Side-chain swaps in a minibinder for 8-oxo-dGTP diphosphatase

The target is 8-oxo-dGTP diphosphatase from Gammaproteobacteria.

Target sequence: MLEVSKAIIYHRNDYLLQLRDHTPGIVYAGVWSFFGGAIEAGETPWQALQRELTEELEWQPDTGVYLYDWVNPEHPCRIHFFTVPFTGERSALVLHEGQDLGWFNLDEVAHHSQMAPHVMQHLKCAHNHLSDSEISLTADVSLR

Starting binder, a 64-residue miniprotein: QTAREIRIKGLKDQINILEEDLADLAALIAAGGPEVELYKEQYEFTKAQKKYAEKFLKEAEAEQ

A model of the two together, with the target as the first chain:
Amino acid sequence: MLEVSKAIIYHRNDYLLQLRDHTPGIVYAGVWSFFGGAIEAGETPWQALQRELTEELEWQPDTGVYLYDWVNPEHPCRIHFFTVPFTGERSALVLHEGQDLGWFNLDEVAHHSQMAPHVMQHLKCAHNHLSDSEISLTADVSLR
Amino acid sequence: QTAREIRIKGLKDQINILEEDLADLAALIAAGGPEVELYKEQYEFTKAQKKYAEKFLKEAEAEQ
């Protein structure tokens, strides 16, 4: 099965997404989706993701946390999802692939008509993971 | 947290979200309306995603 790494890149309450090119025959052409790409021979999922983000954005992430693996039932490939904190200046990103990049909060994604399928579902999982980590570090969880 | 523990928790969180989505879609299907066939299609995709997540969770839990 083809293996792919995808980054759920976050900064504050926003998530970074790519508007994919209009390429005939590709799935999700012309809709917003995650940055990332195929894992090459000899790469870990994290190494592949770092390479893809450097190529696509001219940005090399310092850290990332493996979230889970996932299979798209309609287009079988195994996708390794990472949460990746954005560091630096948003204006310093240089887009090399796709039509555009954009920062979206969860409400914007929920009401956006041009999101790829499953984007909101993965963002909910990432948000829960990130929120639980903050709560565990800062407060008694009984108040939730 | 180990990488394994994070993956297990992430898969459990994924399954919980998918179950909420299935319940919401079931309610929309039961209510009917002009988009009911779209909701049924989304229901089947969400169910298939949950099956994969459950498979991966079982594998992750067995890796000890």

All structures and binding outcomes here are computed, and none has been checked by experiment.

Round 1. The starting design is the first reference. Its Lys9, on the first helix, forms a salt bridge with the target's Asp132. Would the binder be expected to bind better or worse after Lys9→Leu?

Prediction: Much worse. The variant has no reliable docked position. Leucine cannot pair with a carboxylate, so the lost charge attraction is the likely cause. Lys9 stays.

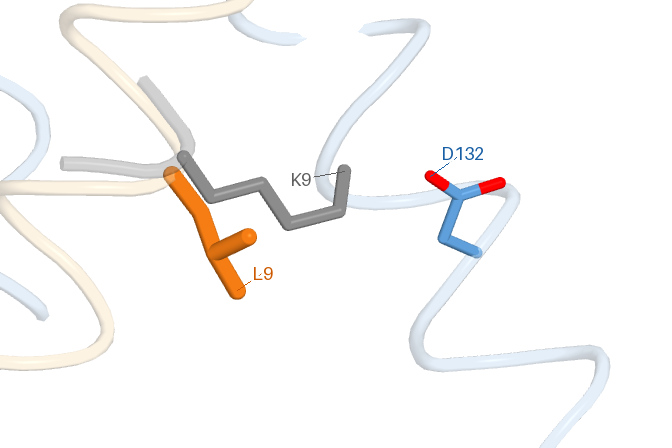
Lys9→Leu beside the target's Asp132, with the old side chain in gray, the new one in orange and target residues in blue. Throughout, dashed lines are the polar contacts of just the one model drawn; the text follows the consensus of the predictions, so the two can differ.

Round 2. Gln14, also on the binder's first helix, rests against the target's Tyr68 and Cys125. I'm curious: does Gln14→Asp leave the target bound more firmly in the model than the reference does?

Prediction: No, far less firmly, and the placement becomes uncertain. An aromatic ring and a cysteine offer little to offset a negative charge, which probably makes aspartate costly to bury here. The swap is dropped.

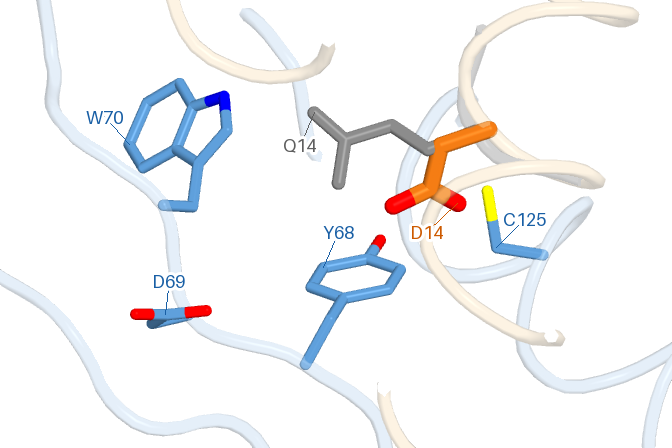
Gln14→Asp, overlaid on the earlier design's pose, with the target's Tyr68, Asp69, Trp70 and Cys125.

Round 3. Phe56, on the binder's second helix, lies across the target's strand residues Asp69, Trp70 and Val71. Is Phe56→Glu predicted to improve, impair or maintain binding?

Prediction: It likely impairs binding severely. No convincing complex emerges. The swap removes a broad nonpolar surface and could bring a negative charge near the target's Asp69, and either might be responsible. The reference is unchanged.

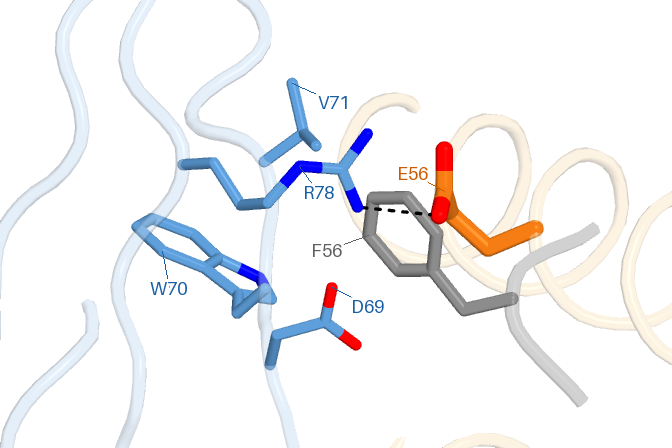
Phe56→Glu with the target's Asp69, Trp70, Val71 and Arg78.

Round 4. Could Phe56→Ser, which puts a small, neutral side chain in place of the ring on that same target strand, cost the binder some of its modelled grip?

Prediction: Yes, the grip loosens, and the binder's position is again in doubt. Serine adds no charge, which suggests that losing the ring is harmful in itself. Phe56 is retained.

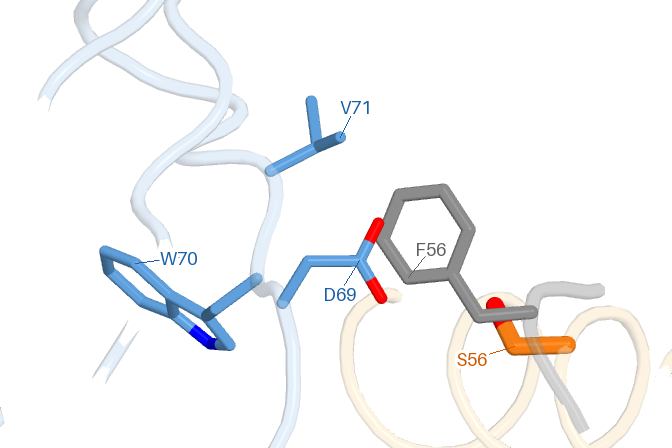
Phe56→Ser with the target's Asp69, Trp70 and Val71.

Round 5. On the binder's first helix, Gly10 just grazes the target's Leu67 and Tyr68, while Ile17 sits against the target's Lys124 and Cys125. Would predicted binding be better or worse after Gly10→His together with Ile17→Leu?

Prediction: Worse, apparently, with no dependable binding arrangement. Histidine may crowd a spot where glycine lets the helix approach closely, or leucine's different branching may fit less well. The two effects cannot be separated, and neither swap is kept.

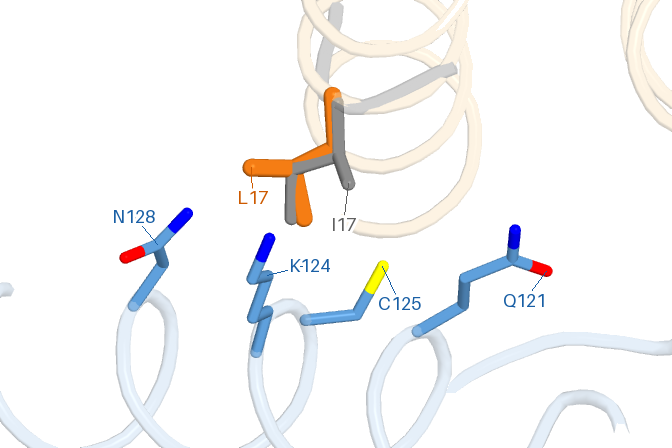
Ile17→Leu, overlaid on the earlier design's pose, with the target's Gln121, Lys124, Cys125 and Asn128.

Round 6. Phe45, on the binder's second helix, leans on Glu74 in a target loop. I'd appreciate your view: does Phe45→Val give a firmer predicted hold than the reference has?

Prediction: Yes, firmer. Valine still touches the target's Glu74, so the contacts do not explain the gain. They do suggest that a smaller nonpolar group is enough to reach this loop. The Val45 design becomes the reference.

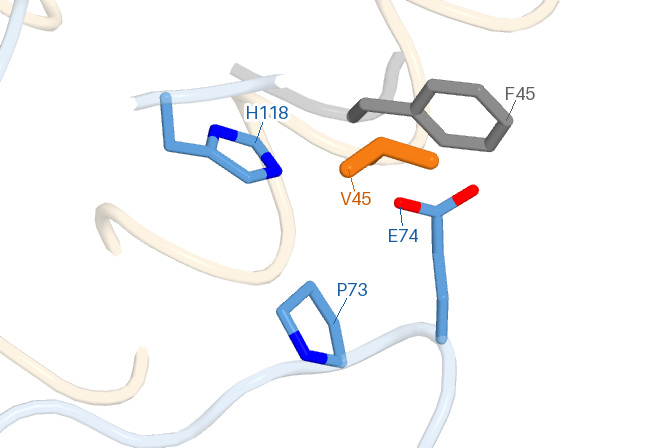
Phe45→Val with the target's Pro73, Glu74 and His118.

Round 7. In this reference, the binder's Gln49, a turn further along the second helix, meets the target's Trp70. Estimate whether Gln49→Thr improves, impairs or maintains binding.

Prediction: It likely maintains binding. Threonine also meets Trp70, and the binder's Phe56 picks up the target's Arg78. A shorter polar side chain seems able to do glutamine's job, but with no clear advantage the reference keeps Gln49.

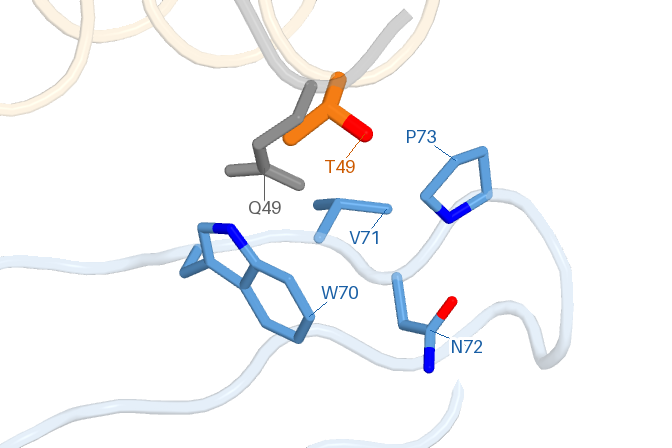
Gln49→Thr with the target's Trp70, Val71, Asn72 and Pro73.

Round 8. The binder's Phe56 still covers the target's Asp69, Trp70 and Val71. Could Phe56→Ala weaken the computed grip?

Prediction: Yes, the grip loosens sharply, and no trustworthy pose remains. Alanine is nonpolar and suits a helix, but its methyl group presumably covers too little of the strand. The swap is discarded.

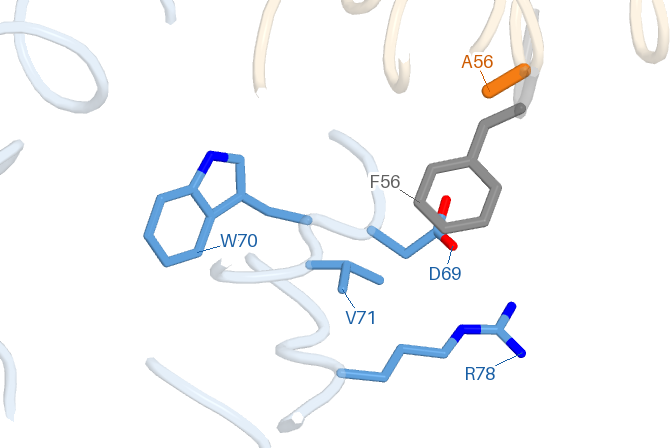
Phe56→Ala with the target's Asp69, Trp70, Val71 and Arg78.

Round 9. Would the binder be expected to bind better or worse after Phe56→Gln, which sets a longer, neutral polar side chain against the same strand?

Prediction: Much worse. Glutamine forms a hydrogen bond to the backbone of the target's Asp69, but the ring's packing is gone. The binder's Val45 also leaves the target's Glu74, and its Arg7 moves away from the target's like-charged Arg78. The hydrogen bond appears to be a poor trade for the nonpolar contact, and Phe56 stays.

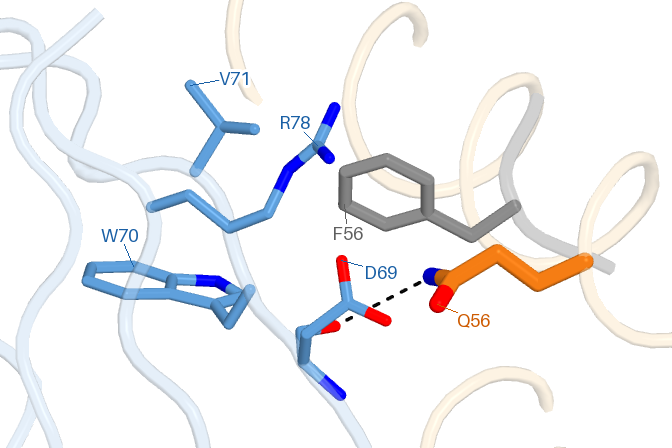
Phe56→Gln with the target's Asp69, Trp70, Val71 and Arg78.

Round 10. The binder's Gly10 lies just within reach of the target's Leu67 and Tyr68, and Tyr52, on its second helix, rests on the target's Val71. I wonder whether Gly10→Lys with Tyr52→Phe holds the target more firmly in the model than the reference does.

Prediction: No, far less firmly, and the docking is unreliable. Tyr52→Phe removes only a hydroxyl, whereas lysine adds bulk and charge close to the target. Crowding at position 10 would also fit round 5, but neither round tests it alone. Both swaps are dropped.

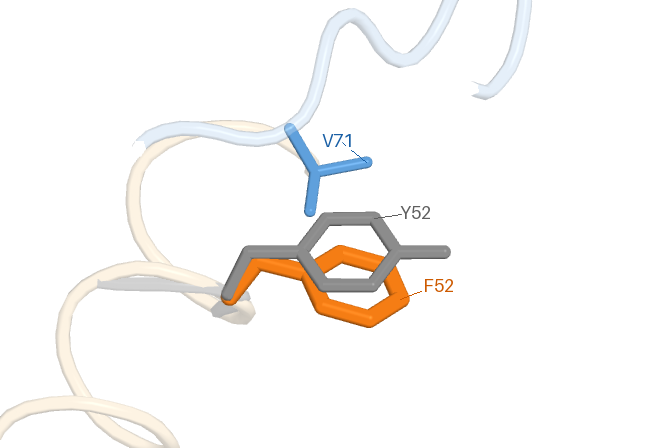
Tyr52→Phe, overlaid on the earlier design's pose, with the target's Val71.

Round 11. Asp21, on the binder's first helix, brushes the target's Gln121 and Lys124, while the binder's Val45 touches the target's Glu74. Are Asp21→Glu and Val45→Tyr together predicted to improve, impair or maintain binding?

Prediction: They likely impair it. Tyrosine hydrogen-bonds to the target's Asn72 and His118 and presses against Pro73, Glu74 and His118, while the binder's Glu21 makes no lasting contact. The new bonds may not repay the cost of taking polar groups out of water, or the longer acid may be at fault. Added contacts alone do not ensure a gain, and the reference stands.

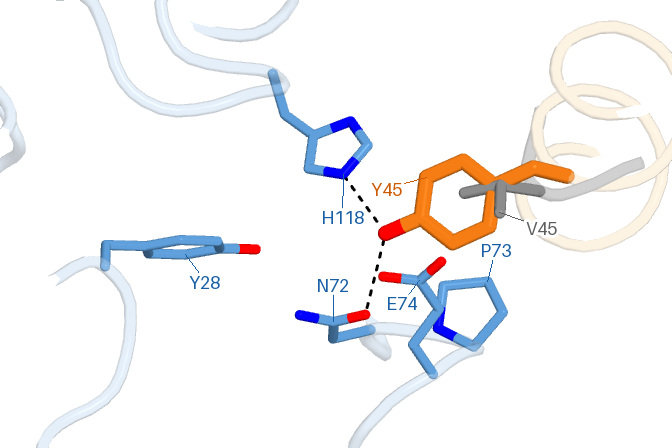
Val45→Tyr with the target's Tyr28, Asn72, Pro73, Glu74 and His118.

Round 12. The binder's Gln14 remains against the target's Tyr68 and Cys125. Could Gln14→Glu cost the binder some of its predicted grip?

Prediction: Yes, a great deal, and the model cannot place the binder with confidence. Glutamate has nearly the shape of glutamine, so this result and round 2 point to negative charge as the problem. The swap is not kept.

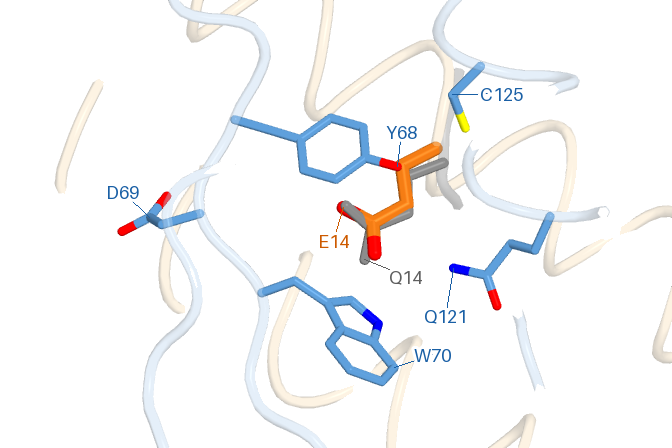
Gln14→Glu with the target's Tyr68, Asp69, Trp70, Gln121 and Cys125.

Round 13. Leu18, on the binder's first helix, skims the target's Gln121, and Ala48, on its second, sits on the target's Pro73. Would modelled binding be better or worse after Leu18→Phe and Ala48→Gly?

Prediction: Much worse. Phe18 settles against Gln121, but Gly48 loses hold of Pro73. The binder's Ile17, Val45 and Gln49 also part from the target's Lys124, Glu74 and Trp70, respectively. The larger ring may push the binder away, or glycine may loosen the helix as well as removing a contact. Neither swap carries forward.

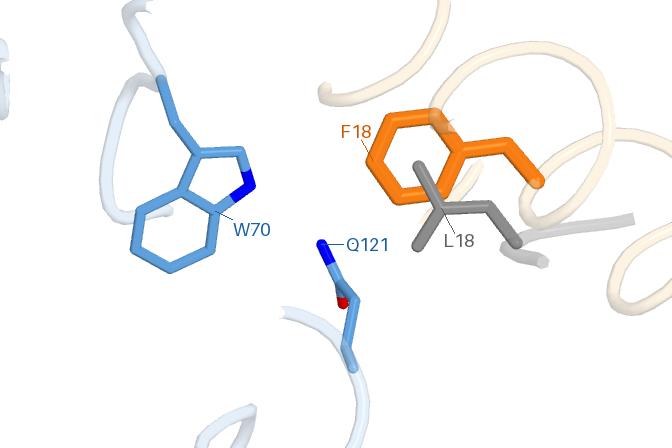
Leu18→Phe with the target's Trp70 and Gln121.

Round 14. I'm curious about a larger aromatic where the binder's Phe56 meets the target's Asp69, Trp70 and Val71. Is Phe56→Trp expected to bind the target more firmly than the reference does?

Prediction: No, far less firmly, with no well-defined pose. Tryptophan's double ring may be too large or differently shaped for the space. Since smaller and polar replacements also lose, this site seems to favor phenylalanine's particular fit. Phe56 remains.

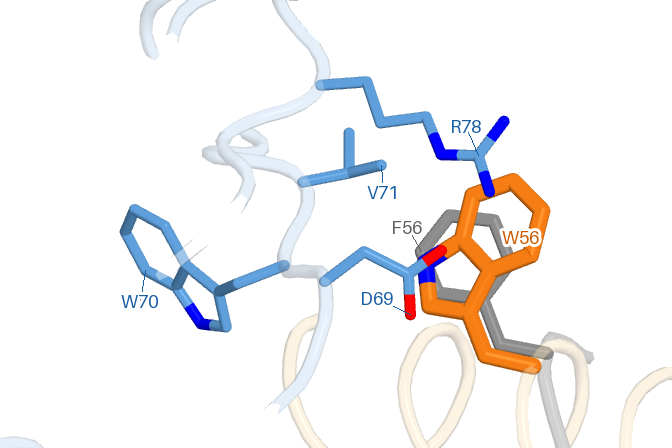
Phe56→Trp with the target's Asp69, Trp70, Val71 and Arg78.

Round 15. Estimate whether Gln14→Leu, at the binder position touching the target's Tyr68 and Cys125, improves, impairs or maintains binding.

Prediction: It likely improves binding. Leucine keeps those partners and also reaches the target's Trp70 and His122. Nearby, the binder's Ile6 gains the target's Leu67, and its Arg7 gains Tyr68. A pocket lined with rings and a cysteine plausibly prefers a nonpolar side chain, which would also explain why both acids fare badly. Leu14 joins Val45 in the new reference.

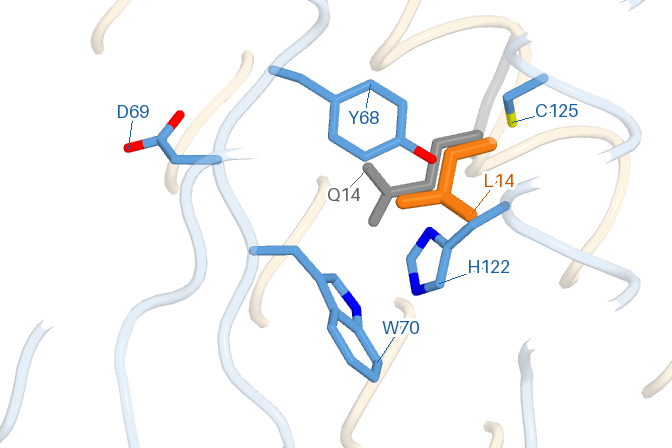
Gln14→Leu with the target's Tyr68, Asp69, Trp70, His122 and Cys125.

Round 16. Gln42 and Ala53, both on the binder's second helix, have no regular contact with the target. Could Gln42→Met with Ala53→Ser weaken the modelled grip?

Prediction: No, the grip tightens. Met42 stays clear of the target, and Ser53 only grazes its Trp70. The binder's Phe56 gains the target's Arg78, but Ile6 loses the target's Leu67, and Leu14 loses the target's Trp70 and His122. These shifts do not explain the improvement, and neither swap can be credited alone. Both enter the reference.

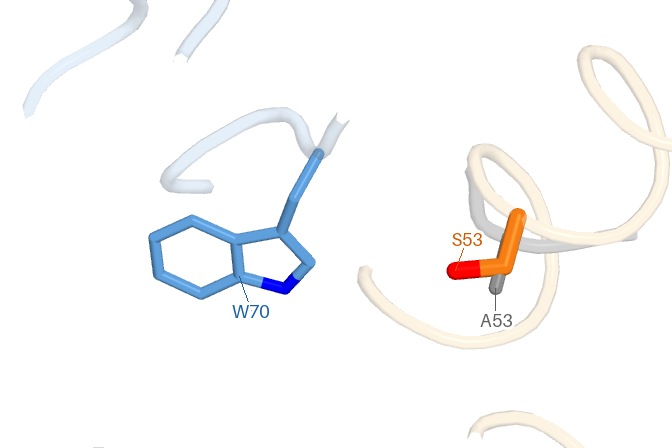
Ala53→Ser with the target's Trp70.

Round 17. The binder's Val45 touches the target's Glu74, while its Gln49 now rests on the target's Trp70 and Pro73 and hydrogen-bonds to His118. Would the binder be expected to bind better or worse after Val45→Phe and Gln49→Ser?

Prediction: Better. The restored Phe45 spans the target's Trp70, Pro73 and Glu74. Ser49 gives up the His118 bond, forms one with Trp70 and stays against Pro73. The binder's Leu14 regains the target's His122 and its Leu18 settles on Gln121, though its Ile6 leaves Val65. Phenylalanine lost to valine in round 6, when Gln49 was present, so the smaller serine may make room for the ring, although other residues have changed since then too. This design becomes the reference.

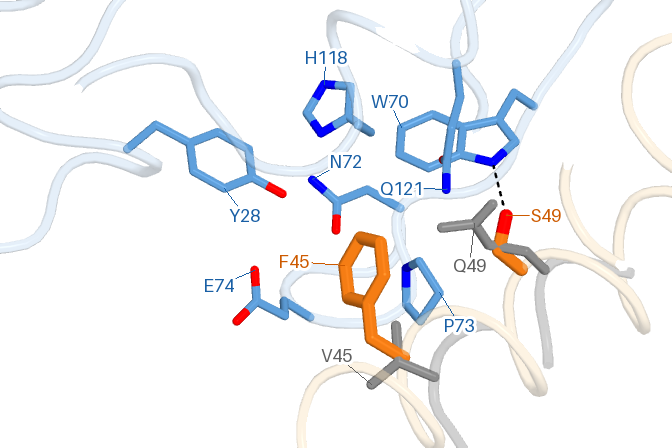
Gln49→Ser and Val45→Phe with the target's Tyr28, Trp70, Asn72, Pro73, Glu74, His118 and Gln121.

Round 18. Arg7, on the binder's first helix, lies along the target's Tyr66 and Tyr68 and forms a salt bridge with Asp69, close to the target's like-charged Arg78. The binder's Asp21 now hydrogen-bonds to the target's Gln121. I'd welcome your view: do Arg7→Lys and Asp21→His give a firmer predicted hold than the reference has?

Prediction: No, a less firm one. Lysine keeps only the Tyr68 contact, and histidine merely brushes Gln121. Losing the salt bridge, the Tyr66 contact and the hydrogen bond probably outweighs any relief from the target's Arg78, though each swap's share is unknown. Both are dropped.

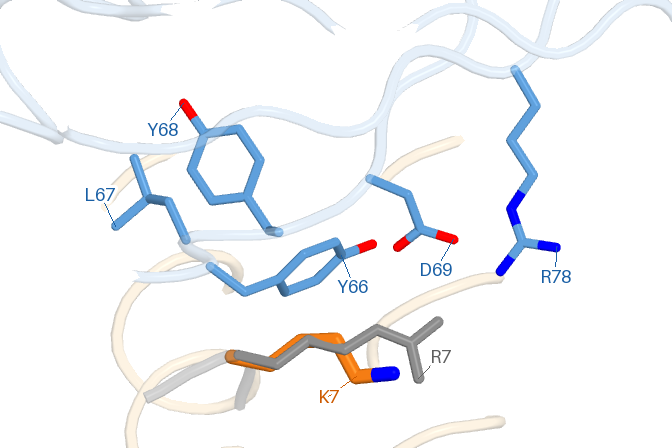
Arg7→Lys with the target's Tyr66, Leu67, Tyr68, Asp69 and Arg78.

The best design overall comes from round 17. It carries Gln14→Leu, Gln42→Met, Gln49→Ser and Ala53→Ser, with position 45 back at phenylalanine. It is predicted to bind far better than the starting design, through a confidently modelled interface.

Final binder: QTAREIRIKGLKDLINILEEDLADLAALIAAGGPEVELYKEMYEFTKASKKYSEKFLKEAEAEQ

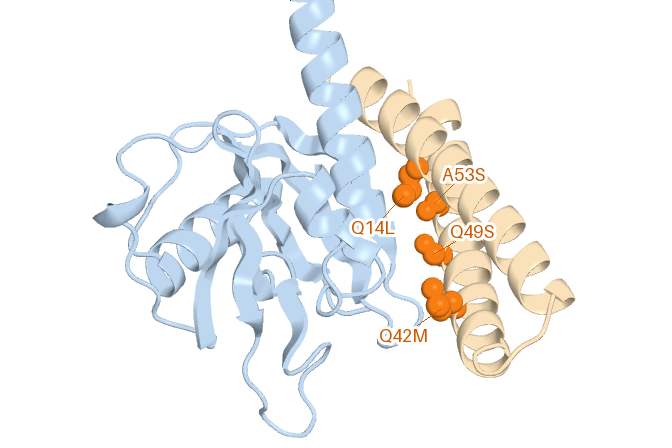
The whole final complex, with the target in pale blue, the binder in pale orange and the side chains that differ from the start as orange spheres.

What does this target want from a binder?

The predictions favor nonpolar packing along the target's strand from Tyr68 to Val71. The clearest preferences are for leucine at binder position 14, against the target's Tyr68, His122 and Cys125, and phenylalanine at 56, across the target's Asp69, Trp70, Val71 and Arg78. They disfavor acids at 14 and every replacement tried at 56, whether small, polar, charged or larger.

Around that core, they favor Lys9 on the binder paired with the target's Asp132. The binder's Arg7 and Asp21, partnered with the target's Asp69 and Gln121, also look worth keeping, though they were changed only in paired swaps. At the target's Trp70 and the adjoining loop, the favored combination is a nonpolar ring at binder position 45 with a small hydrogen-bonding serine at 49, while valine is preferred at 45 in the starting design, beside Gln49.

With less certainty, the predictions favor leaving the binder's Gly10 small and keeping its Ile17, Leu18, Ala48 and Tyr52, since the paired swaps that alter them all lose ground. Met42 and Ser53 help as a pair, for reasons the contacts do not reveal.